A binding site built from β-strands and the loops beside them poses a mixed chemical problem: a partner has to cover exposed hydrophobic side chains while accommodating the backbone groups and charges around them. Here the site belonged to a KTSC domain-containing protein from Marinobacter, and the partner was a 77-residue helical minibinder. All structures and binding outcomes were computed from modelled interfaces, not measured.

Target sequence: MKEHEIRARREENRVDSVKIVRSPSNAHEWVILFKDIEGKTFFLISDDDHVCSYPNLDATVEALDALGFARAEVLF

Starting binder: MSREIVSPEAVERIAAKAMSRISQAPSAEDAQEVFNEVIEENAGKEFEFEDEEDDEAGFAALILAYYLEYQRKREAS

Here is the predicted structure of the unmutated complex.
């Protein structure tokens, strides 16, 4: 899901949860999973049409903050 | 029938097969739709993740990890 789409869903209170998950195949990589109020799971897509991943938690949190999220769960 | 316990090796096979479907999508947005379809198709399965509090999140993360690897290989070629 593109950044503008996830912002719109957040503003409409349609995002149920945000989870930061360490990649099970790469310990140096983090991904963000969103779940909407309908139970659908989606991931973040960049403007370059790439799936977003992050090299550390700091970058991941910055991305979430830029989208306007106030909290997330971290799953190790 | 409704509750299948899936071993770690079987989960990897399911995720790899799902990634094959996802990689055929013409865009990352279409891949997102296939991703949701795969998750819904496997709803109700109990995955044997070592430290999983949310089987669905663990499964989704595994599929996404395969997609990220696919994306890297594609761009490196």
């Amino acid at each position: 899901m593109k950044e503008h789409e996830i912002r719109a869903r957040r503003e409409e209170n349609r995002v149920d949860s945000v989870k930061i998950v360490r990649s099970p195949s790469n310990a140096h990589e983090w991904v963000i999973l969103f779940k909407d109020i309908e139970g659908k799971t989606f991931f973040l897509i960049s403007d370059d049409d790439h799936v977003c991943s992050y090299p550390n938690l700091d970058a991941t949190v910055e991305a979430l903050d830029a989208l306007g999220f106030a909290r997330a769960e971290v799953l190790f | 029938m409704s509750r299948e316990i899936v071993s770690p090796e079987a989960v990897e096979r399911i995720a790899a097969k799902a990634m094959s479907r996802i990689s055929q999508a013409p865009s990352a947005e279409d891949a997102q739709e296939v991703f949701n379809e795969v998750i819904e198709e496997n709803a109700g399965k109990e995955f044997e993740f070592e430290d999983e509090e949310d089987d669905e999140a663990g499964f989704a993360a595994l599929i996404l990890a395969y997609y990220l690897e696919y994306q890297r290989k594609r761009e490196a070629s």

In the starting model, binder helix 2 lay against target T41, F42, F43 and I45, while helix 3 covered target V21, P24, V31, L33 and V51. Each candidate was made from the current lead, initially this design, and mutated positions always refer to the binder.

The first candidate changed I to M at position 22, in helix 1, where isoleucine had no steady contact with the target. In the calculations, this appeared to boost binding. The methionine rested against target F43, probably because its longer, unbranched chain could reach a ring that isoleucine could not. This candidate became the current lead.

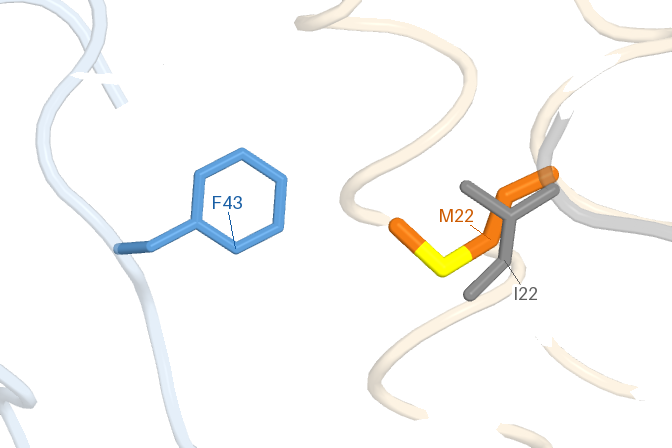
I to M at position 22 beside target F43, with the old side chain gray, the new one orange and target residues blue. Each close-up shows one of several predicted models, with close polar atoms joined by dashes; some don't hold up in repeat predictions, and the text doesn't count them.

The next mutation was F to A at position 35, in helix 2, where the ring lay against target T41 and F43. Relative to the current lead, it was predicted to strongly disfavor complex formation. No reliable bound arrangement emerged. A methyl group presumably could not replace the surface that the ring had buried.

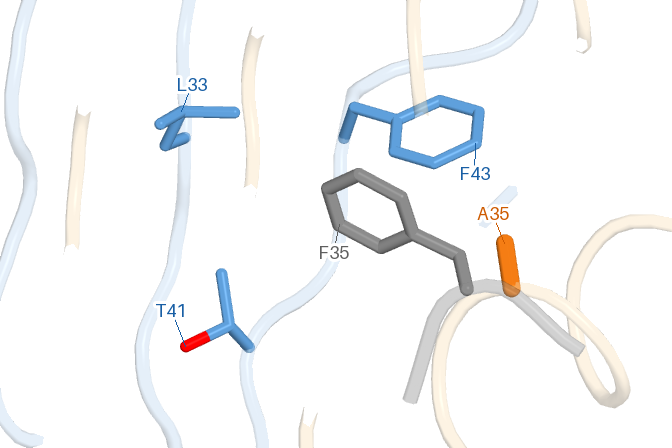
F to A at position 35, with target L33, T41 and F43.

One candidate paired E to V at position 52, a loop residue that grazed target L75, with A to I at position 61, which met target V21 from helix 3. For this variant, the modelled interface bound worse. Binder V52 made no lasting contact, and I61 added target P24, but binder A60 and L62 lost target L33 and P24, respectively. The isoleucine may have displaced its neighbors, although neither mutation was tested alone.

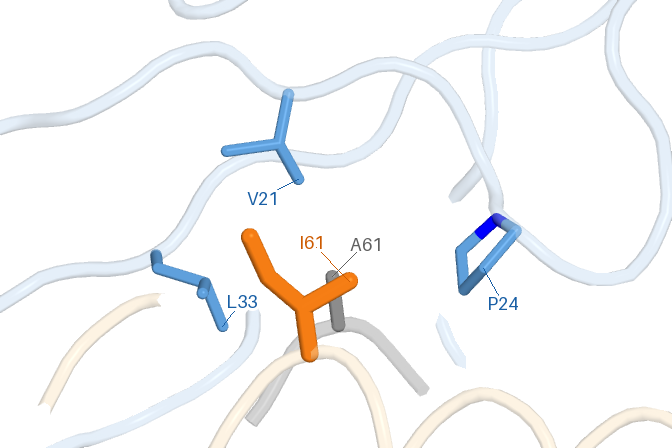
A to I at position 61, with target V21, P24 and L33.

In helix 2, I to L at position 39 altered a side chain that touched target T41. The predicted result was no real change from the current lead. Leucine kept that contact, while binder A60 lost target L33. The two isomers seemed to cover the threonine about equally well, and isoleucine stayed.

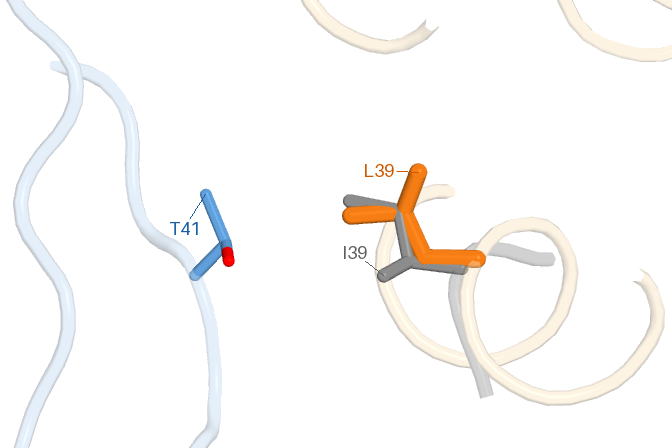
I to L at position 39, with target T41.

A to S at position 65 added a hydroxyl where helix 3 sat against target P24. The model suggested that this did not affect recognition of the target. Serine still touched the proline, amid gains and losses elsewhere, and was probably small enough to fit the same space. It was not kept.

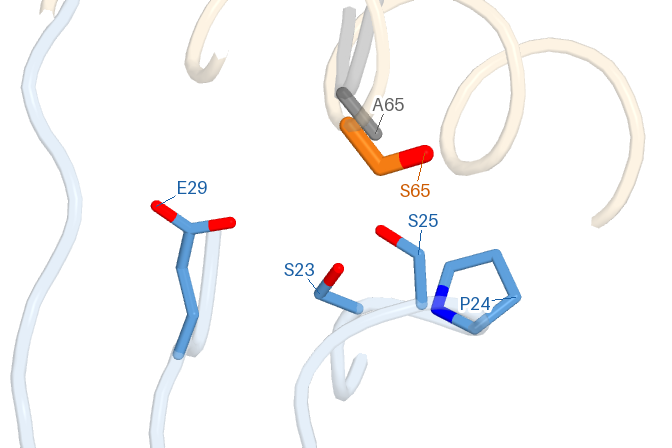
A to S at position 65, with target S23, P24, S25 and E29.

A to V at position 57 enlarged a helix 3 residue that only brushed target K19, V21, L33 and L75. Against the current lead, it likely tied on predicted binding. Valine made fuller contact with target K19, V21 and L75, but binder A60 lost target L33. The gain and loss may have cancelled, and alanine remained.

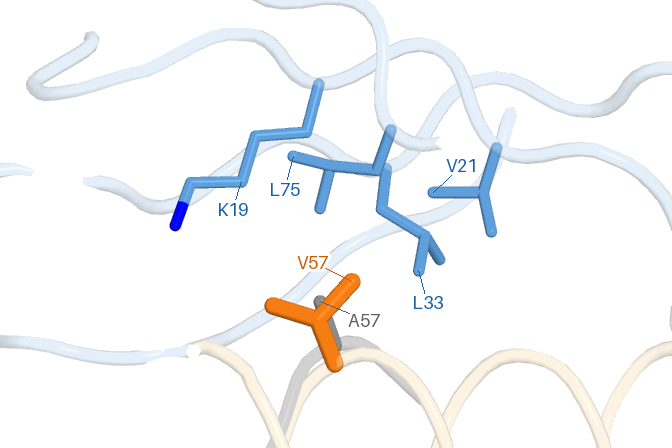
A to V at position 57, with target K19, V21, L33 and L75.

Further along helix 3, L to W at position 64 replaced a leucine seated on target V31, F43 and V51. As computed, this appeared to compromise binding severely. Tryptophan kept target V31 and F43 and reached S23 and E29, but left V51. Binder Q32 lost its hydrogen bond to target T41, and binder I39 and A60 lost their packing. The indole was probably too bulky to let the surrounding interface close.

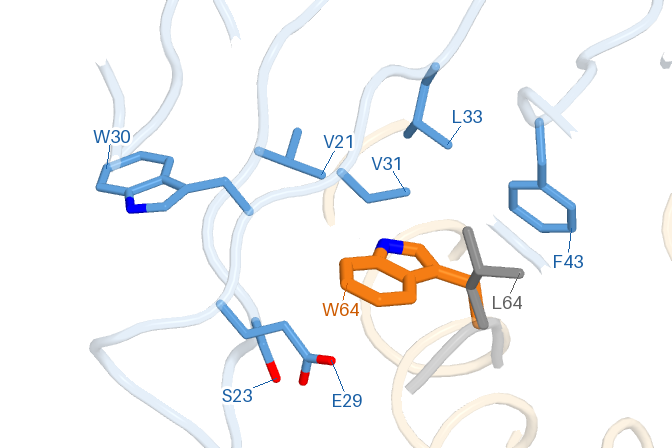
L to W at position 64, with target residues including S23, E29, V31 and F43.

A to V at position 28 changed a helix 2 residue that touched target I45 and D49 and hydrogen-bonded to D49 through its own backbone. Predicted complex formation seemed unaffected relative to the current lead. Valine added target F43 but lacked the hydrogen bond, perhaps an even trade, and was not carried forward.

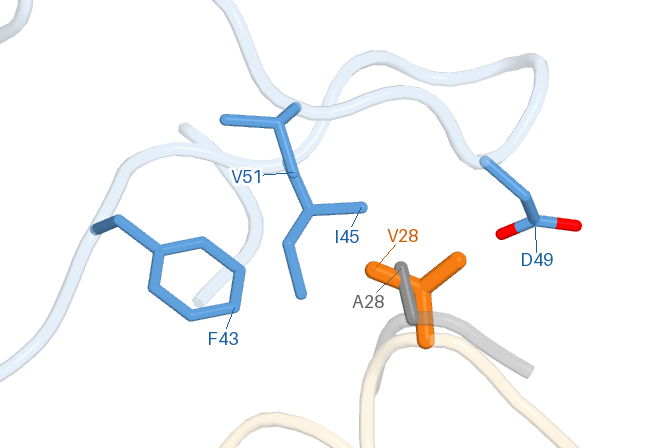
A to V at position 28, with target F43, I45, D49 and V51.

One helical turn away came Q to V at position 32. The glutamine had lain against target F42 and F43 and hydrogen-bonded to the target backbone at M1, T41 and F43. This variant's interface was predicted to bind far worse. Valine still touched both rings but made none of those bonds. The likely lesson was that hydrophobic contact could not replace a long polar side chain reaching the target's main chain.

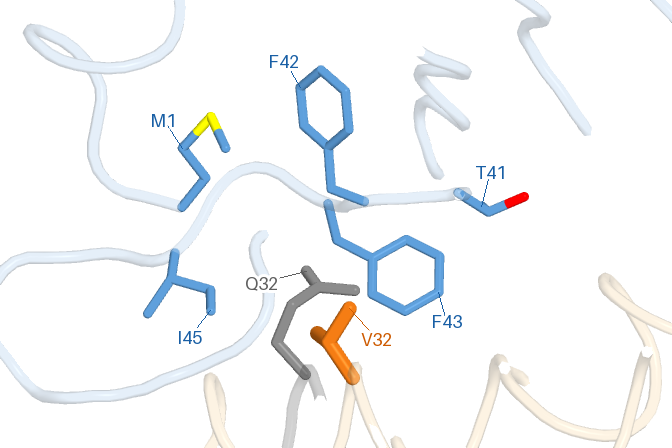
Q to V at position 32, with target M1, T41, F42, F43 and I45.

Another candidate combined F to E at position 35 with A to G at position 57. The phenylalanine had covered target T41 and F43, and the alanine had skimmed target K19, V21, L33 and L75. The prediction was a large regression from the current lead, and the binder could not be placed with confidence. Losing the ring might have sufficed, as with alanine at 35, though a charge beside target F43 or a helix-loosening glycine could have contributed.

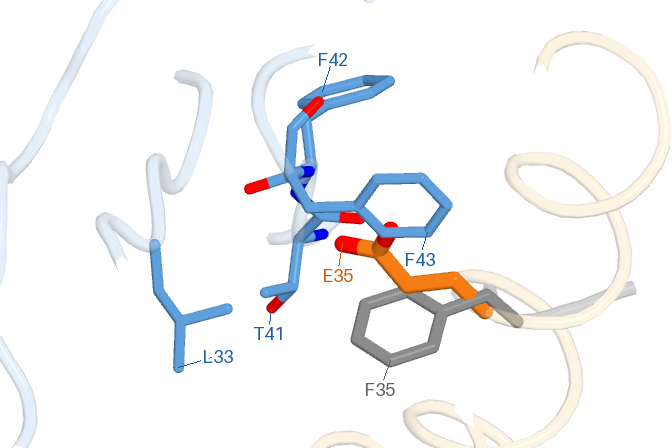
F to E at position 35, with the variant laid onto the earlier design's pose beside target L33, T41, F42 and F43.

A to K at position 28 was then paired with E to Y at position 75. The alanine had contacted target I45 and D49, while the glutamate, late in helix 3, had hydrogen-bonded to target H50. The model suggested that the pair greatly hindered recognition. It gave no dependable complex to inspect, and this result alone could not separate the two mutations.

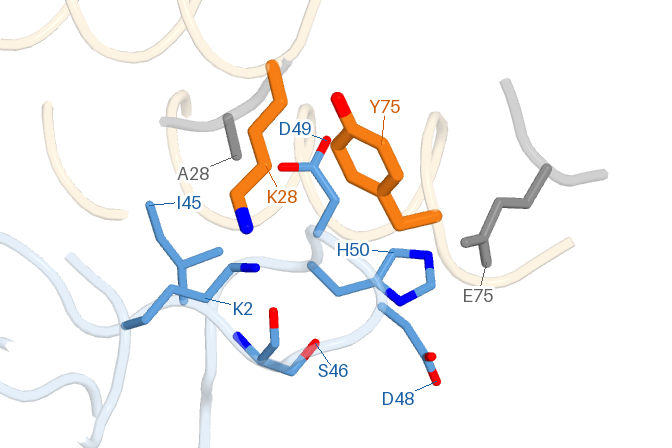
A to K at position 28 and E to Y at position 75, overlaid on the earlier design's pose near target I45, D49 and H50.

E to Y at position 29 replaced a helix 2 glutamate that touched target K2 and I45 and sat near the like charge of target E5. On predicted binding, it likely drew level with the current lead. Tyrosine kept both contacts and hydrogen-bonded to target E5 and, through its backbone, D49. Contacts lost by binder A28, L64 and Q71 may have offset these gains, and glutamate was retained.

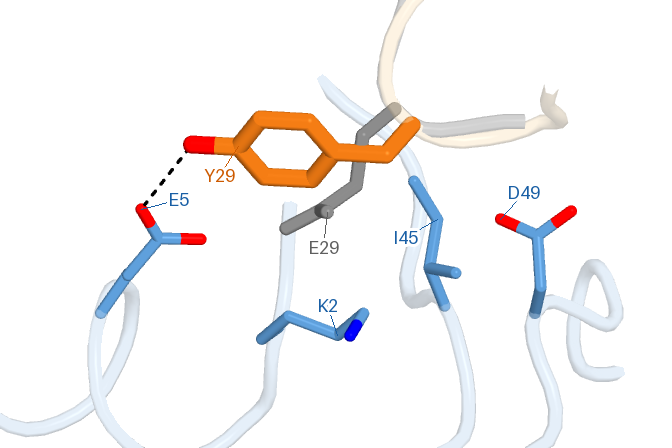
E to Y at binder position 29, with target K2, E5, I45 and D49.

A to K at position 28 was also tried alone, again replacing the alanine on target I45 and D49. In the calculations, it appeared neutral. Lysine formed a salt bridge with target D49 and reached V51, but exposed ion pairs often gain little over contact with water, which may explain the tie. It was not kept, but it suggested that the earlier pair had suffered from tyrosine at 75, alone or in combination with lysine.

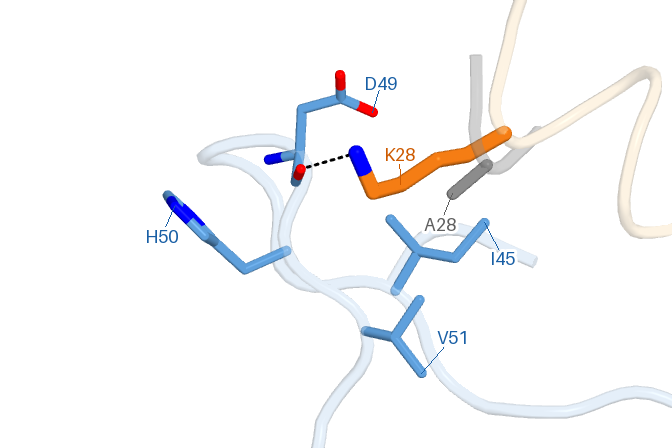
A to K at position 28, with target I45, D49, H50 and V51.

Q to L at position 32 came together with A to H at position 65. The glutamine had bonded to the target backbone at M1, T41 and F43, and the alanine had touched target P24. Relative to the current lead, the pair seemed to strongly disfavor the modelled complex. Leucine touched only target I45, while histidine stayed on P24. The binder shifted, its M22 leaving target F43 and its L64 and L68 meeting target P24. Loss of the polar anchor was a plausible cause, as with valine, but histidine could not be excluded.

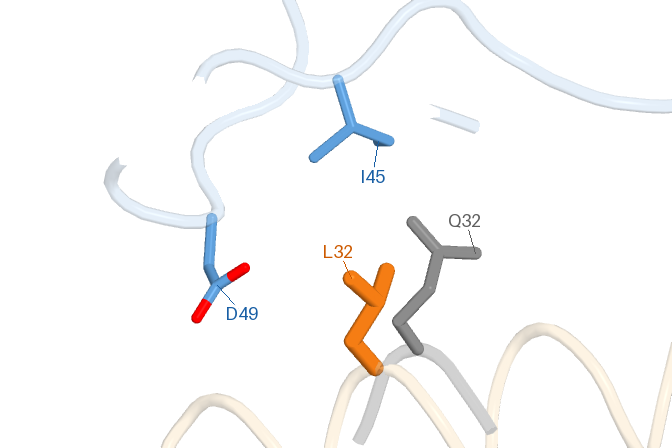
Q to L at position 32, with the old binder laid onto the new pose beside target I45 and D49.

Q to E at position 32 exchanged that same backbone-bonding amide, beside target F42 and F43, for a carboxylate. For this variant, the interface was predicted to bind better. Glutamate kept both ring contacts and the backbone bonds to target M1 and F43, lost the one to T41, and packed against M1. Binder N36 replaced I39 in packing on target T41. Glutamate preserved glutamine's reach, and its charge may have suited backbone NH groups and the target's amino terminus. The current lead now carried M22 and E32.

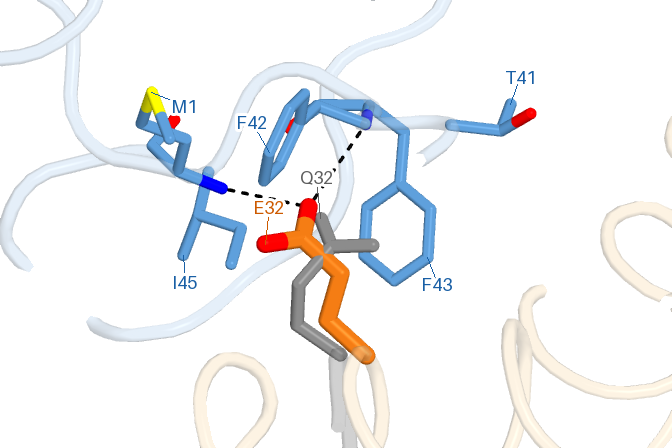
Q to E at position 32, with target M1, T41, F42, F43 and I45.

A to H at position 25 changed a loop residue with no consistent target contact. The model suggested that this sharply hindered recognition. Histidine made no steady contact either, yet binder M22 left target F43, E32 stopped packing on target M1, and L64 and L68 moved onto target P24. Direct contacts did not explain the result; an altered loop may have repositioned the helices.

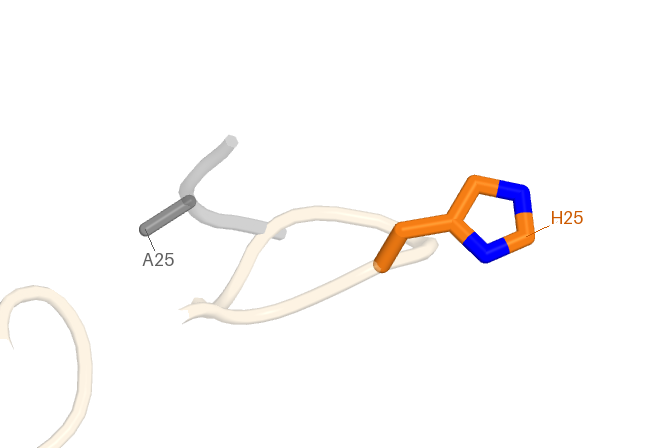
A to H at position 25, with the old binder laid onto the new pose and no target residue near enough to draw.

S to T at position 27, a loop residue grazing target D49, was combined with E to D at position 75, which hydrogen-bonded to target H50. The prediction was an improvement on the current lead, and both were kept. Each new residue retained its predecessor's contact, and binder A65 gained target S25. A subtle change in seating was possible, but the contacts explained little, and neither mutation could be credited alone.

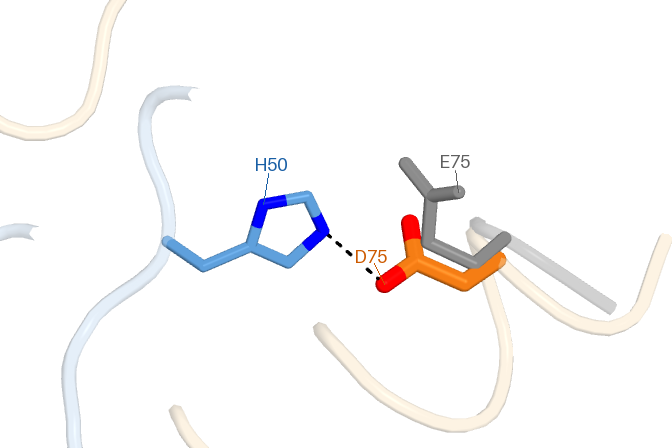
E to D at position 75, with target H50.

That candidate was the best overall, with predicted binding far better than the start and a confidently modelled interface. It carried I to M at position 22, S to T at position 27, Q to E at position 32 and E to D at position 75.

Final binder: MSREIVSPEAVERIAAKAMSRMSQAPTAEDAEEVFNEVIEENAGKEFEFEDEEDDEAGFAALILAYYLEYQRKRDAS

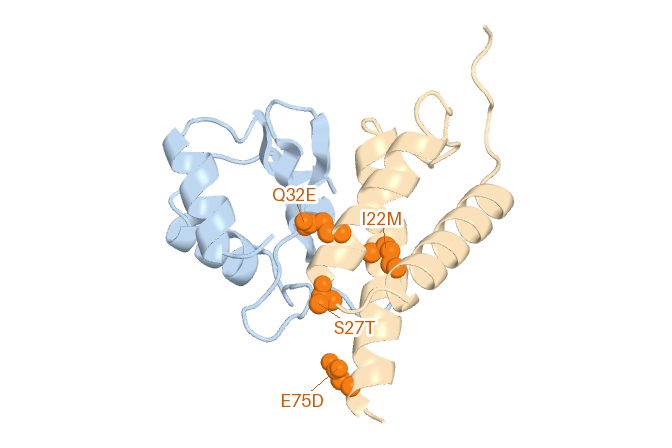
The final complex, with the target pale blue, the binder pale orange and side chains that differ from the start as orange spheres.

Taken together, the predictions favored surrounding target F43 with well-fitted hydrophobic side chains: methionine at binder position 22, phenylalanine at 35 and leucine at 64. At 32 they favored a long polar side chain bonding to the target backbone, glutamate over glutamine. An acid at 75 maintained the bond to target H50, with aspartate preferred when accompanied by threonine at 27. Binder D54, E56 and R72 formed salt bridges with target K19, K35 and E29, respectively, though their value went untested. Positions 28, 29, 39, 57 and 65 tolerated the single mutations tried without benefiting. The predictions argued against removing the ring at 35 and against placing an aliphatic residue at 32, tryptophan at 64 or histidine at 25, and, less directly, tyrosine at 75.